Client: What chemical problem does this site on BrxF, a BREX-3 system P-loop-containing protein from Alphaproteobacteria, pose?

Consultant: It mixes greasy side chains with amides and charges, so a binder must cover the former without stranding the latter. All structures and outcomes here are computed, and none has been measured.

Client: The target is: MIDHRAAARDAKRLLDVTGMSGGKPVLLAGDDNDRRVTLAALSELVGVLPINLNVALAQTLIDSAGTRADVGAIIAAMEPASPVLLLDRIQILLLPQLRTNAIDVLCRVARRRAICASWPGRLEQGRLRYADPDHPECLDEDATRALVLDLSTNEGTYE

The starting minibinder is: MENFFSEKQYKELKEFFELTKGYELSISDSAYIFLFKLAIKGVEVTKEIIESVEFLLGKFAKE

Folding the sequences together gives this model.
């Protein structure tokens, strides 16, 4: 069992430097439960509620009737009083209909806001990967584009 | 049930579920992603449609 509170402190440390380093998103990589519990702990630590982006962004795009909206600008404008954005459930960014690259979007937002996102894909051999190669939502990006916290290697031990 | 779900829409939802069931999507995640796909086709997204999509996705997940 990983130590989710220690992972949350590490994520906060990464968030503190992203604003100084020109905008890399902090990504939580690992099992869904570990990402969810870590993000909840981070939420308590920084006093900010996570946004379910699959729901919030979809609702915004539905309400605006805009399929060509600037998705990065929309996300960057969310929760304007918050010092950071905590993004849970981001699979909507992988939709082909948005005509965007999810990592490109997150990087653009990160230039304007400190963000931590729960990464729903895999971290394999220095690559951020999502879906199988023949899936329309497939993504494969260099992990160095982000500050990736790999929860599978967190030393907060199961004992 | 109202004609919110033509046979085509039902098949589209089931195909969407099958394409995405290997990826970590909650019922709510899948529902809102599919609802957005409907909205860009001009379908009005009512509360009844939202609830129907969530119900059917839950049913597919139990199969």
């Amino acid at each position: 069992m990983i130590d989710h509170r220690a992972a949350a402190r590490d994520a906060k440390r990464l968030l503190d430097v992203t604003g100084m380093s020109g905008g890399k998103p902090v990504l939580l990589a690992g099992d869904d439960n570990d990402r969810r519990v870590t993000l909840a702990a981070l939420s308590e630590l920084v006093g900010v509620l996570p946004i379910n982006l699959n729901v919030a962004l979809a609702q915004t795009l539905i309400d605006s009737a805009g399929t060509r909206a600037d998705v990065g600008a929309i996300i960057a404008a969310m929760e304007p009083a918050s010092p950071v954005l905590l993004l849970d459930r981001i699979q909507i960014l992988l939709l082909p209909q948005l005509r965007t690259n999810a990592i490109d979007v997150l990087c653009r937002v990160a230039r304007r806001r400190a963000i931590c996102a729960s990464w729903p894909g895999r971290l394999e051999q220095g690559r951020l990967r999502y879906a199988d190669p023949d899936h329309p939502e497939c993504l494969d990006e260099d992990a160095t584009r982000a500050l990736v916290l790999d929860l599978s290697t967190n030393e907060g031990t199961y004992e | 049930m109202e004609n919110f779900f033509s046979e085509k829409q039902y098949k589209e939802l089931k195909e969407f579920f099958e394409l995405t069931k290997g990826y970590e999507l909650s019922i709510s995640d899948s529902a809102y992603i599919f609802l957005f796909k409907l909205a860009i086709k001009g379908v009005e997204v009512t509360k009844e449609i939202i609830e129907s999509v969530e119900f059917l996705l839950g049913k597919f997940a139990k199969e």

In the first trial, if the binder had I33M, F36S and A39V, would binding suffer?

Consultant: No, it is predicted to hold steady. All three lie in helix 2, and neither version settles into a reliable pose. The start remains the baseline.

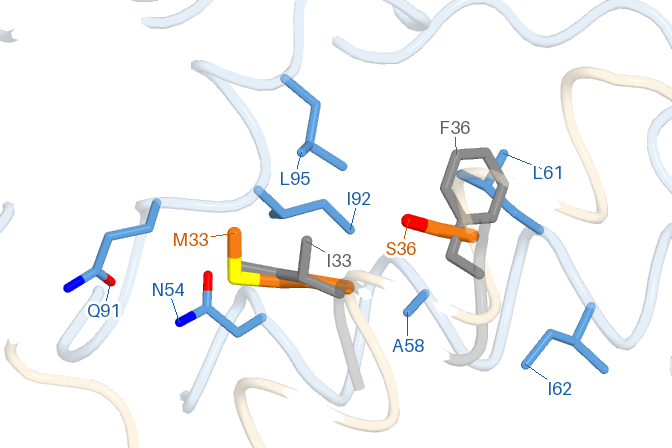
Binder F36S and I33M near target L61, I92 and L95, with old side chains gray, new ones orange and target residues blue. Throughout, dashed lines are the polar contacts of just the one model drawn; the text goes by what most predictions agree on, which may be fewer bonds.

Client: Are L25E, D29V and K37A predicted to strengthen or weaken binding?

Consultant: To weaken it. They change charges in helix 2 and the preceding loop, but without a trustworthy pose the cause is unclear.

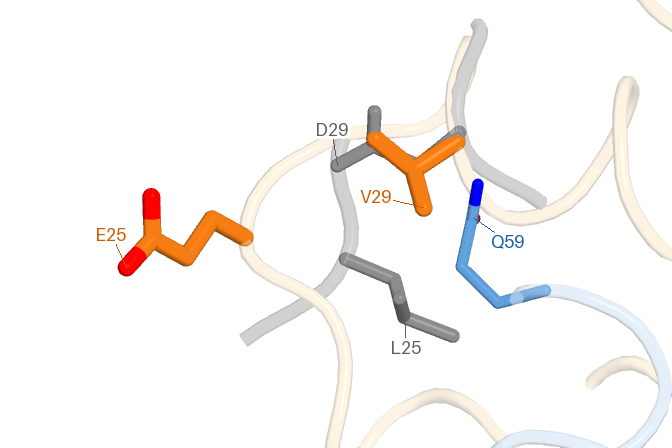
Binder D29V and L25E with target Q59, the old binder overlaid on the new pose.

Client: Do D29N and I33Q strengthen or weaken the complex?

Consultant: They weaken it in the prediction. Amides replace an acid and a hydrophobe on helix 2, and the placement stays uncertain.

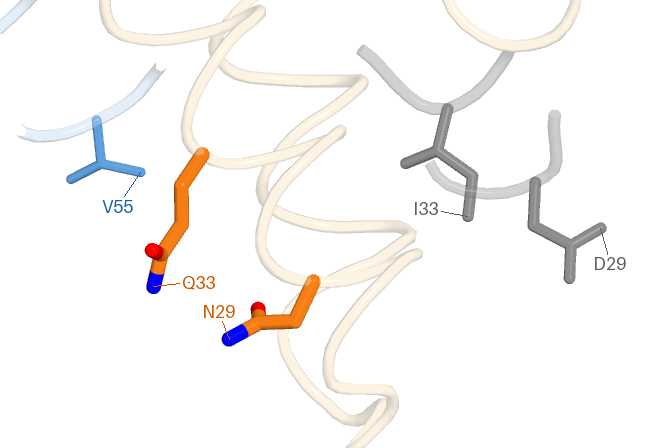
Binder D29N and I33Q with target V55, the old binder overlaid on the new pose.

Client: Would you expect L19A, Y32D and K37R to loosen the hold?

Consultant: Yes, I expect it to loosen. Helices 1 and 2 each give up a large hydrophobic group, though no dependable contacts explain the result.

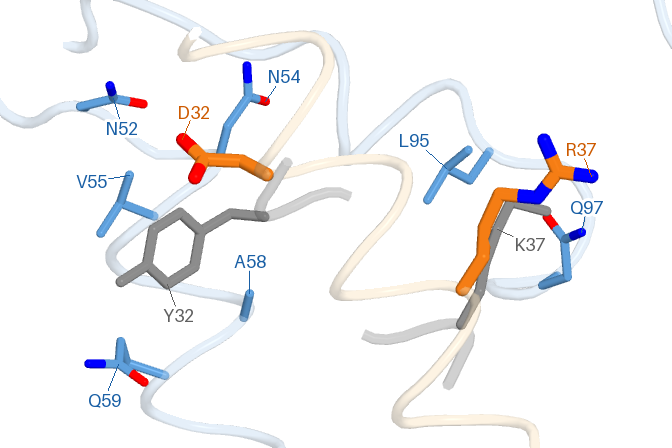
Binder Y32D and K37R near target V55, A58 and Q97.

Client: Does F36Y undermine the baseline?

Consultant: No, it is predicted to improve on it, and is carried forward. A credible pose appears, with this helix 2 tyrosine against target L61, L95 and L98. Its ring suits the leucines, and the added hydroxyl may favor one orientation.

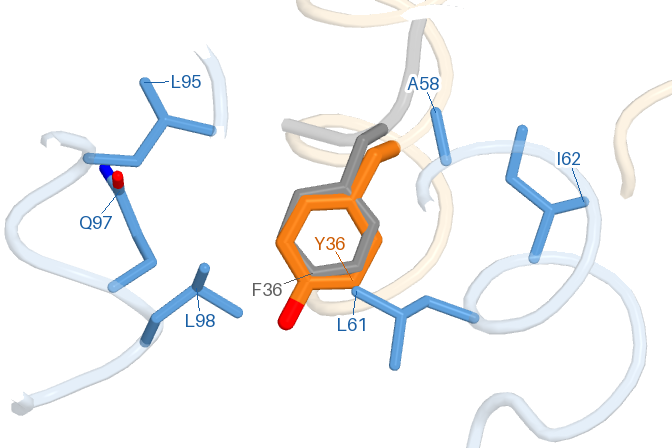
Binder F36Y among target L61, L95 and L98.

Client: Is the binder improved by F5L, L19S and Y23H?

Consultant: It appears so in the model, and all three stay. On helix 1, binder Y23 rested against target Y130, whereas H23 makes a backbone hydrogen bond to target Q91. Binder S19 grazes target H135, and loop position 5 stays out of contact.

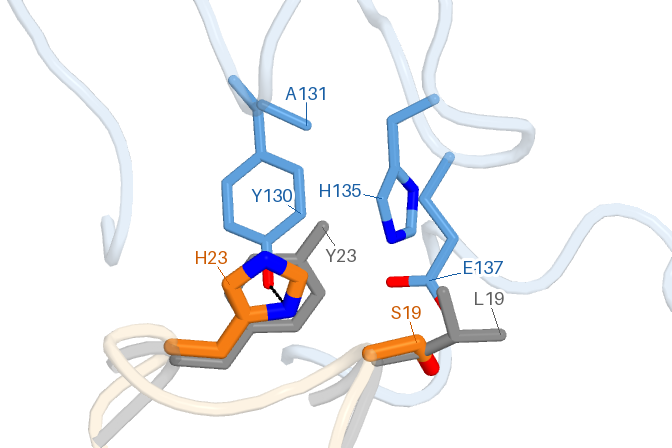
Binder Y23H and L19S near target Y130 and H135.

Client: If Y10E, D29E and I40L were made, would binding suffer?

Consultant: No, predicted binding improves, giving a new baseline. Binder E29 keeps the aspartate's salt bridge to target R89 and hydrogen bond to N52, and adds one to N54, perhaps through longer reach. Position 40 moves from target Q97 to L61, while position 10 makes no lasting contact. The pose also shifts, letting binder S19 hydrogen-bond to target Q97, so the credit cannot be assigned.

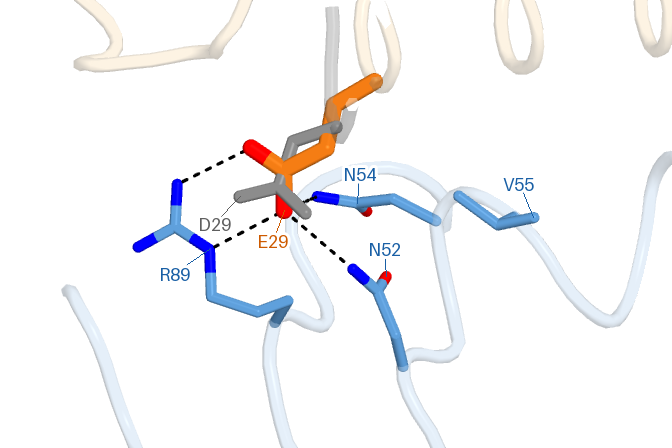
Binder D29E with target N52, N54 and R89.

Client: Is A39F predicted to strengthen or weaken binding?

Consultant: To weaken it greatly. The helix 2 alanine touched target L61; the ring meets I62, A65 and G66 instead. Binder S19 loses target Q97, and binder H23 loses target L95 and D132, suggesting that the bulk levers helix 1 away.

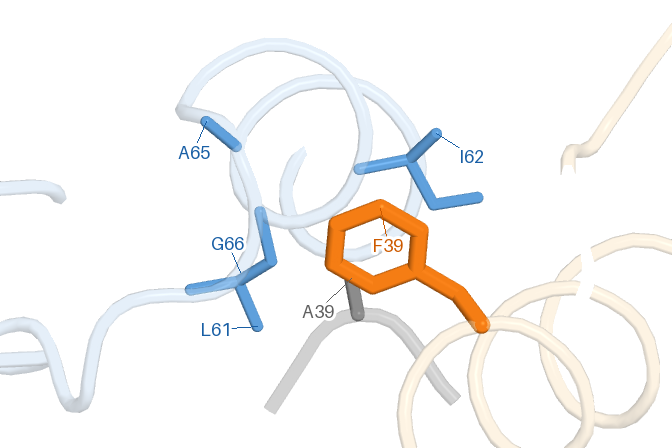
Binder A39F with target L61, I62, A65 and G66.

Client: Do E24M and L25K strengthen or weaken the complex?

Consultant: They weaken it sharply in the model, and the pose becomes unreliable. In the baseline's loop, E24 makes a backbone hydrogen bond to target R89 and L25 leans on target Q91. Either replacement could disturb that arrangement.

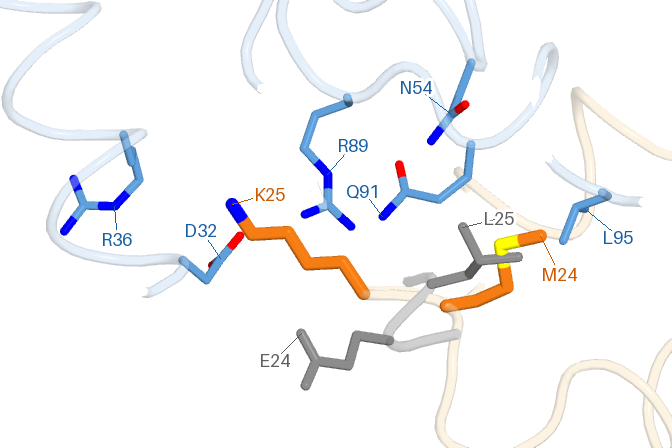
Binder L25K and E24M near target R89 and Q91, the variant overlaid on the earlier pose.

Client: Would you expect Y32E, I33L and L40F to loosen the hold?

Consultant: Yes, I expect a large loss. Binder position 32 keeps target V55 and Q59 but loses A58, and an acid probably covers that patch poorly. Binder L33 retains the isoleucine's partners, target N54, I92 and L95, while position 40 trades target L61 for Q97.

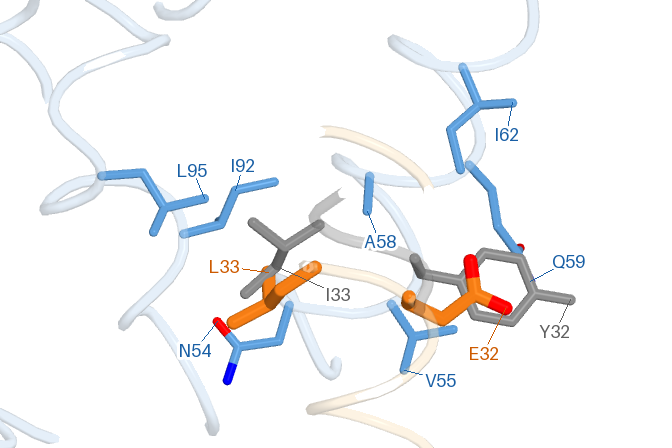
Binder Y32E and I33L near target V55, Q59, I92 and L95.

Client: Do E24I, L25K and K37R undermine the baseline?

Consultant: Yes, severely, by prediction. Binder I24 touches target Q91 but loses the backbone bond to R89. Binder K25 leaves Q91 and only brushes R89, a like charge. Position 37 swaps target L98 for Q97. L25K has now featured in both steep loop declines, though never alone.

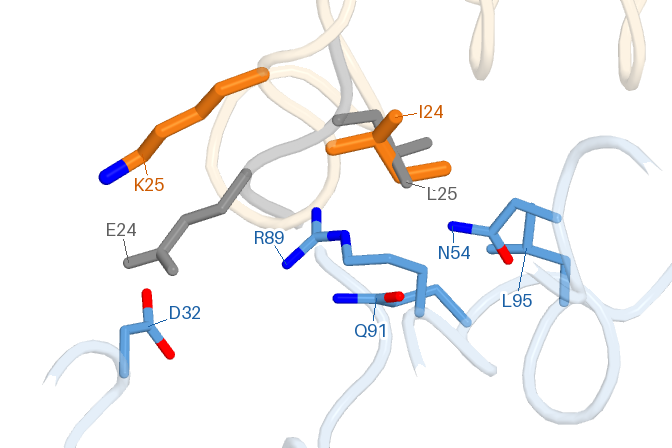
Binder E24I and L25K near target R89 and Q91.

Client: Is the binder improved by E29D, Y32V and A39S?

Consultant: It appears not; predicted binding barely changes, so the baseline stands. In a shifted pose, binder D29 keeps the salt bridge to target R89 but loses the bond to N52. Binder V32 still covers target V55 and A58, and the small S39 moves from target L61 to I62.

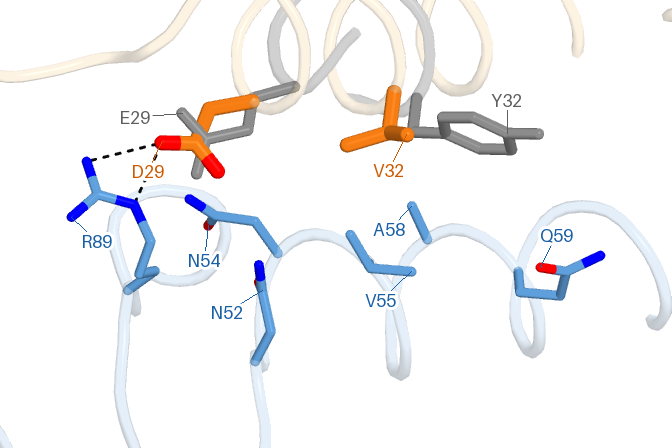
Binder E29D and Y32V with target N54, V55, A58 and R89.

Client: If K37I and L40K were made, would binding suffer?

Consultant: No, it is predicted to improve, and both are kept. Binder I37 meets target L98 as the lysine did, plausibly a better match for a leucine. Binder position 40 gives up target L61, so that contact seems dispensable.

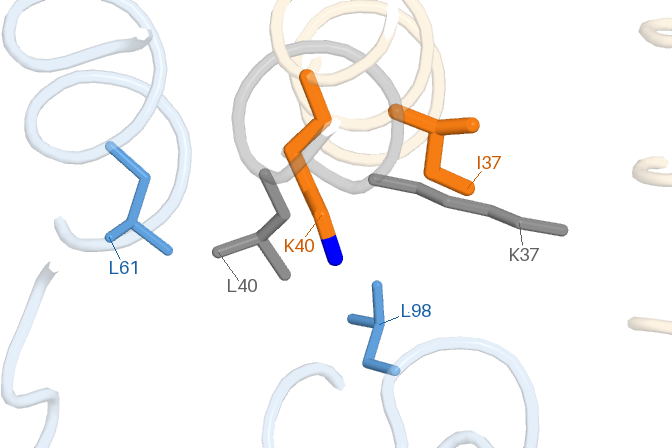
Binder K37I and L40K with target L61 and L98.

Client: On this baseline, is A39F predicted to strengthen or weaken binding?

Consultant: To weaken it. The alanine now sits against target I62, and the ring extends to A65 and G66. Touching more residues need not mean fitting better.

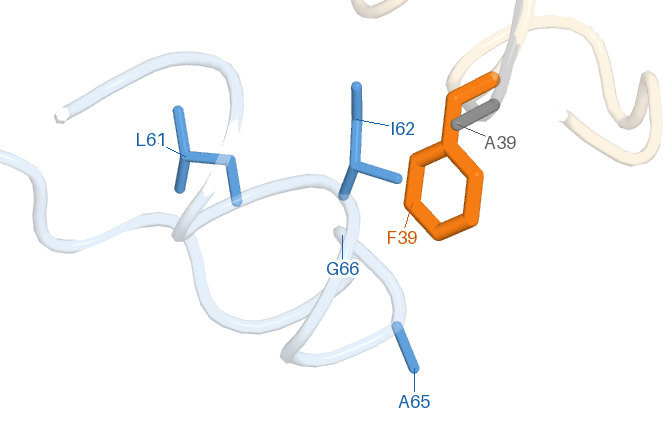
Binder A39F beside target I62, A65 and G66.

Client: Do E24G, S28E and I49L strengthen or weaken the complex?

Consultant: They strengthen the modelled complex and are carried forward. Binder G24 keeps the backbone bond to target R89 while removing an acid near target D32, probably easing repulsion. On helix 2, E28 reaches target V55, which the serine did not, and binder H23 gains a hydrogen bond to target D132. Position 49, in helix 3, stays off the interface.

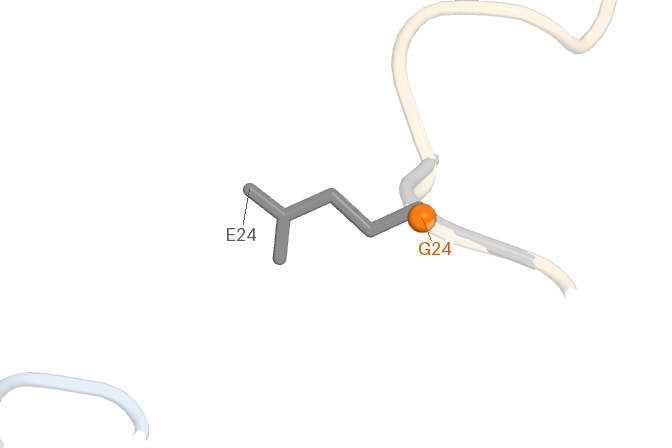
Binder E24G, with no target residue close enough to draw.

Client: Would you expect T20H, E28D and I37V to loosen the hold?

Consultant: No, the expected hold is about the same, and the baseline stays. On helix 1, position 20 trades target L95 for a hydrogen bond to E137. The shorter D28 loses target V55, and position 37 moves from target L98 to L95 and Q97. Gains and losses may cancel.

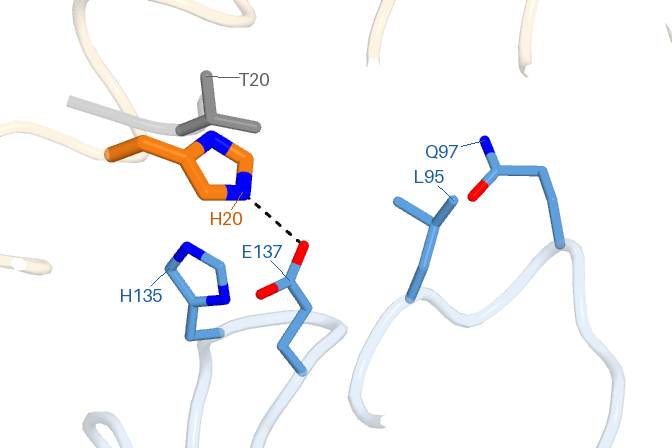
Binder T20H with target L95, H135 and E137.

Client: Do S6T and A39F undermine the baseline?

Consultant: Yes, predicted binding falls. Binder loop position 6 has no stable contact either way, while F39 reaches beyond target I62 to A65. Given its earlier results, the ring is the likely cause.

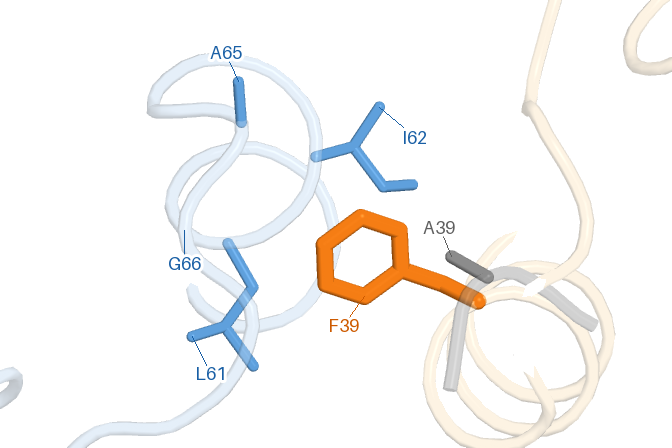
Binder A39F near target I62 and A65.

Client: Which design is best overall, and what does this target want?

Consultant: The baseline completed by E24G, S28E and I49L, predicted to bind far better than the start, with a confident interface: MENFLSEKQEKELKEFFESTKGHGLSIEESAYIFLYILAKKGVEVTKELIESVEFLLGKFAKE

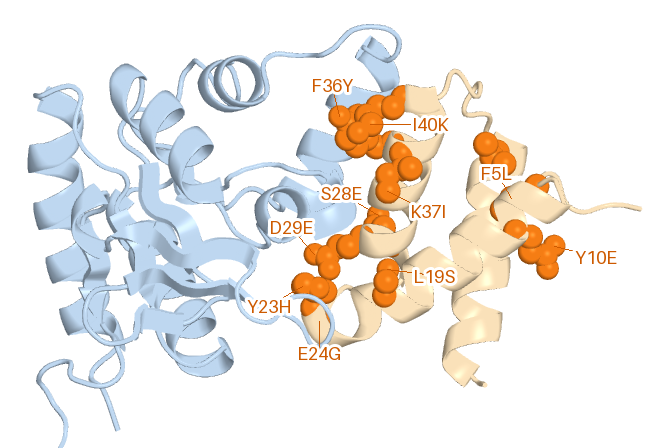
The final complex, target pale blue and binder pale orange, with side chains changed from the start as orange spheres.

Consultant: The predictions favor hydrophobic cover for target L61, I92, L95 and L98, supplied by binder F16, I33, Y36 and I37. Tyrosine at 36 is the only gain traced to a single replacement. Around that core, they favor an acid at binder position 29 for target R89 and N54, histidine at 23 for target Q91, Y130 and D132, and serine at 19 for target Q97. In the loop, they favor glycine at 24, its backbone bonded to target R89, and leucine at 25 against target Q91.

They argue most clearly for keeping binder position 39 small beside target I62, avoiding phenylalanine. Lysine at 25 and acids at 32 also look unfavorable, although those appear only alongside other replacements.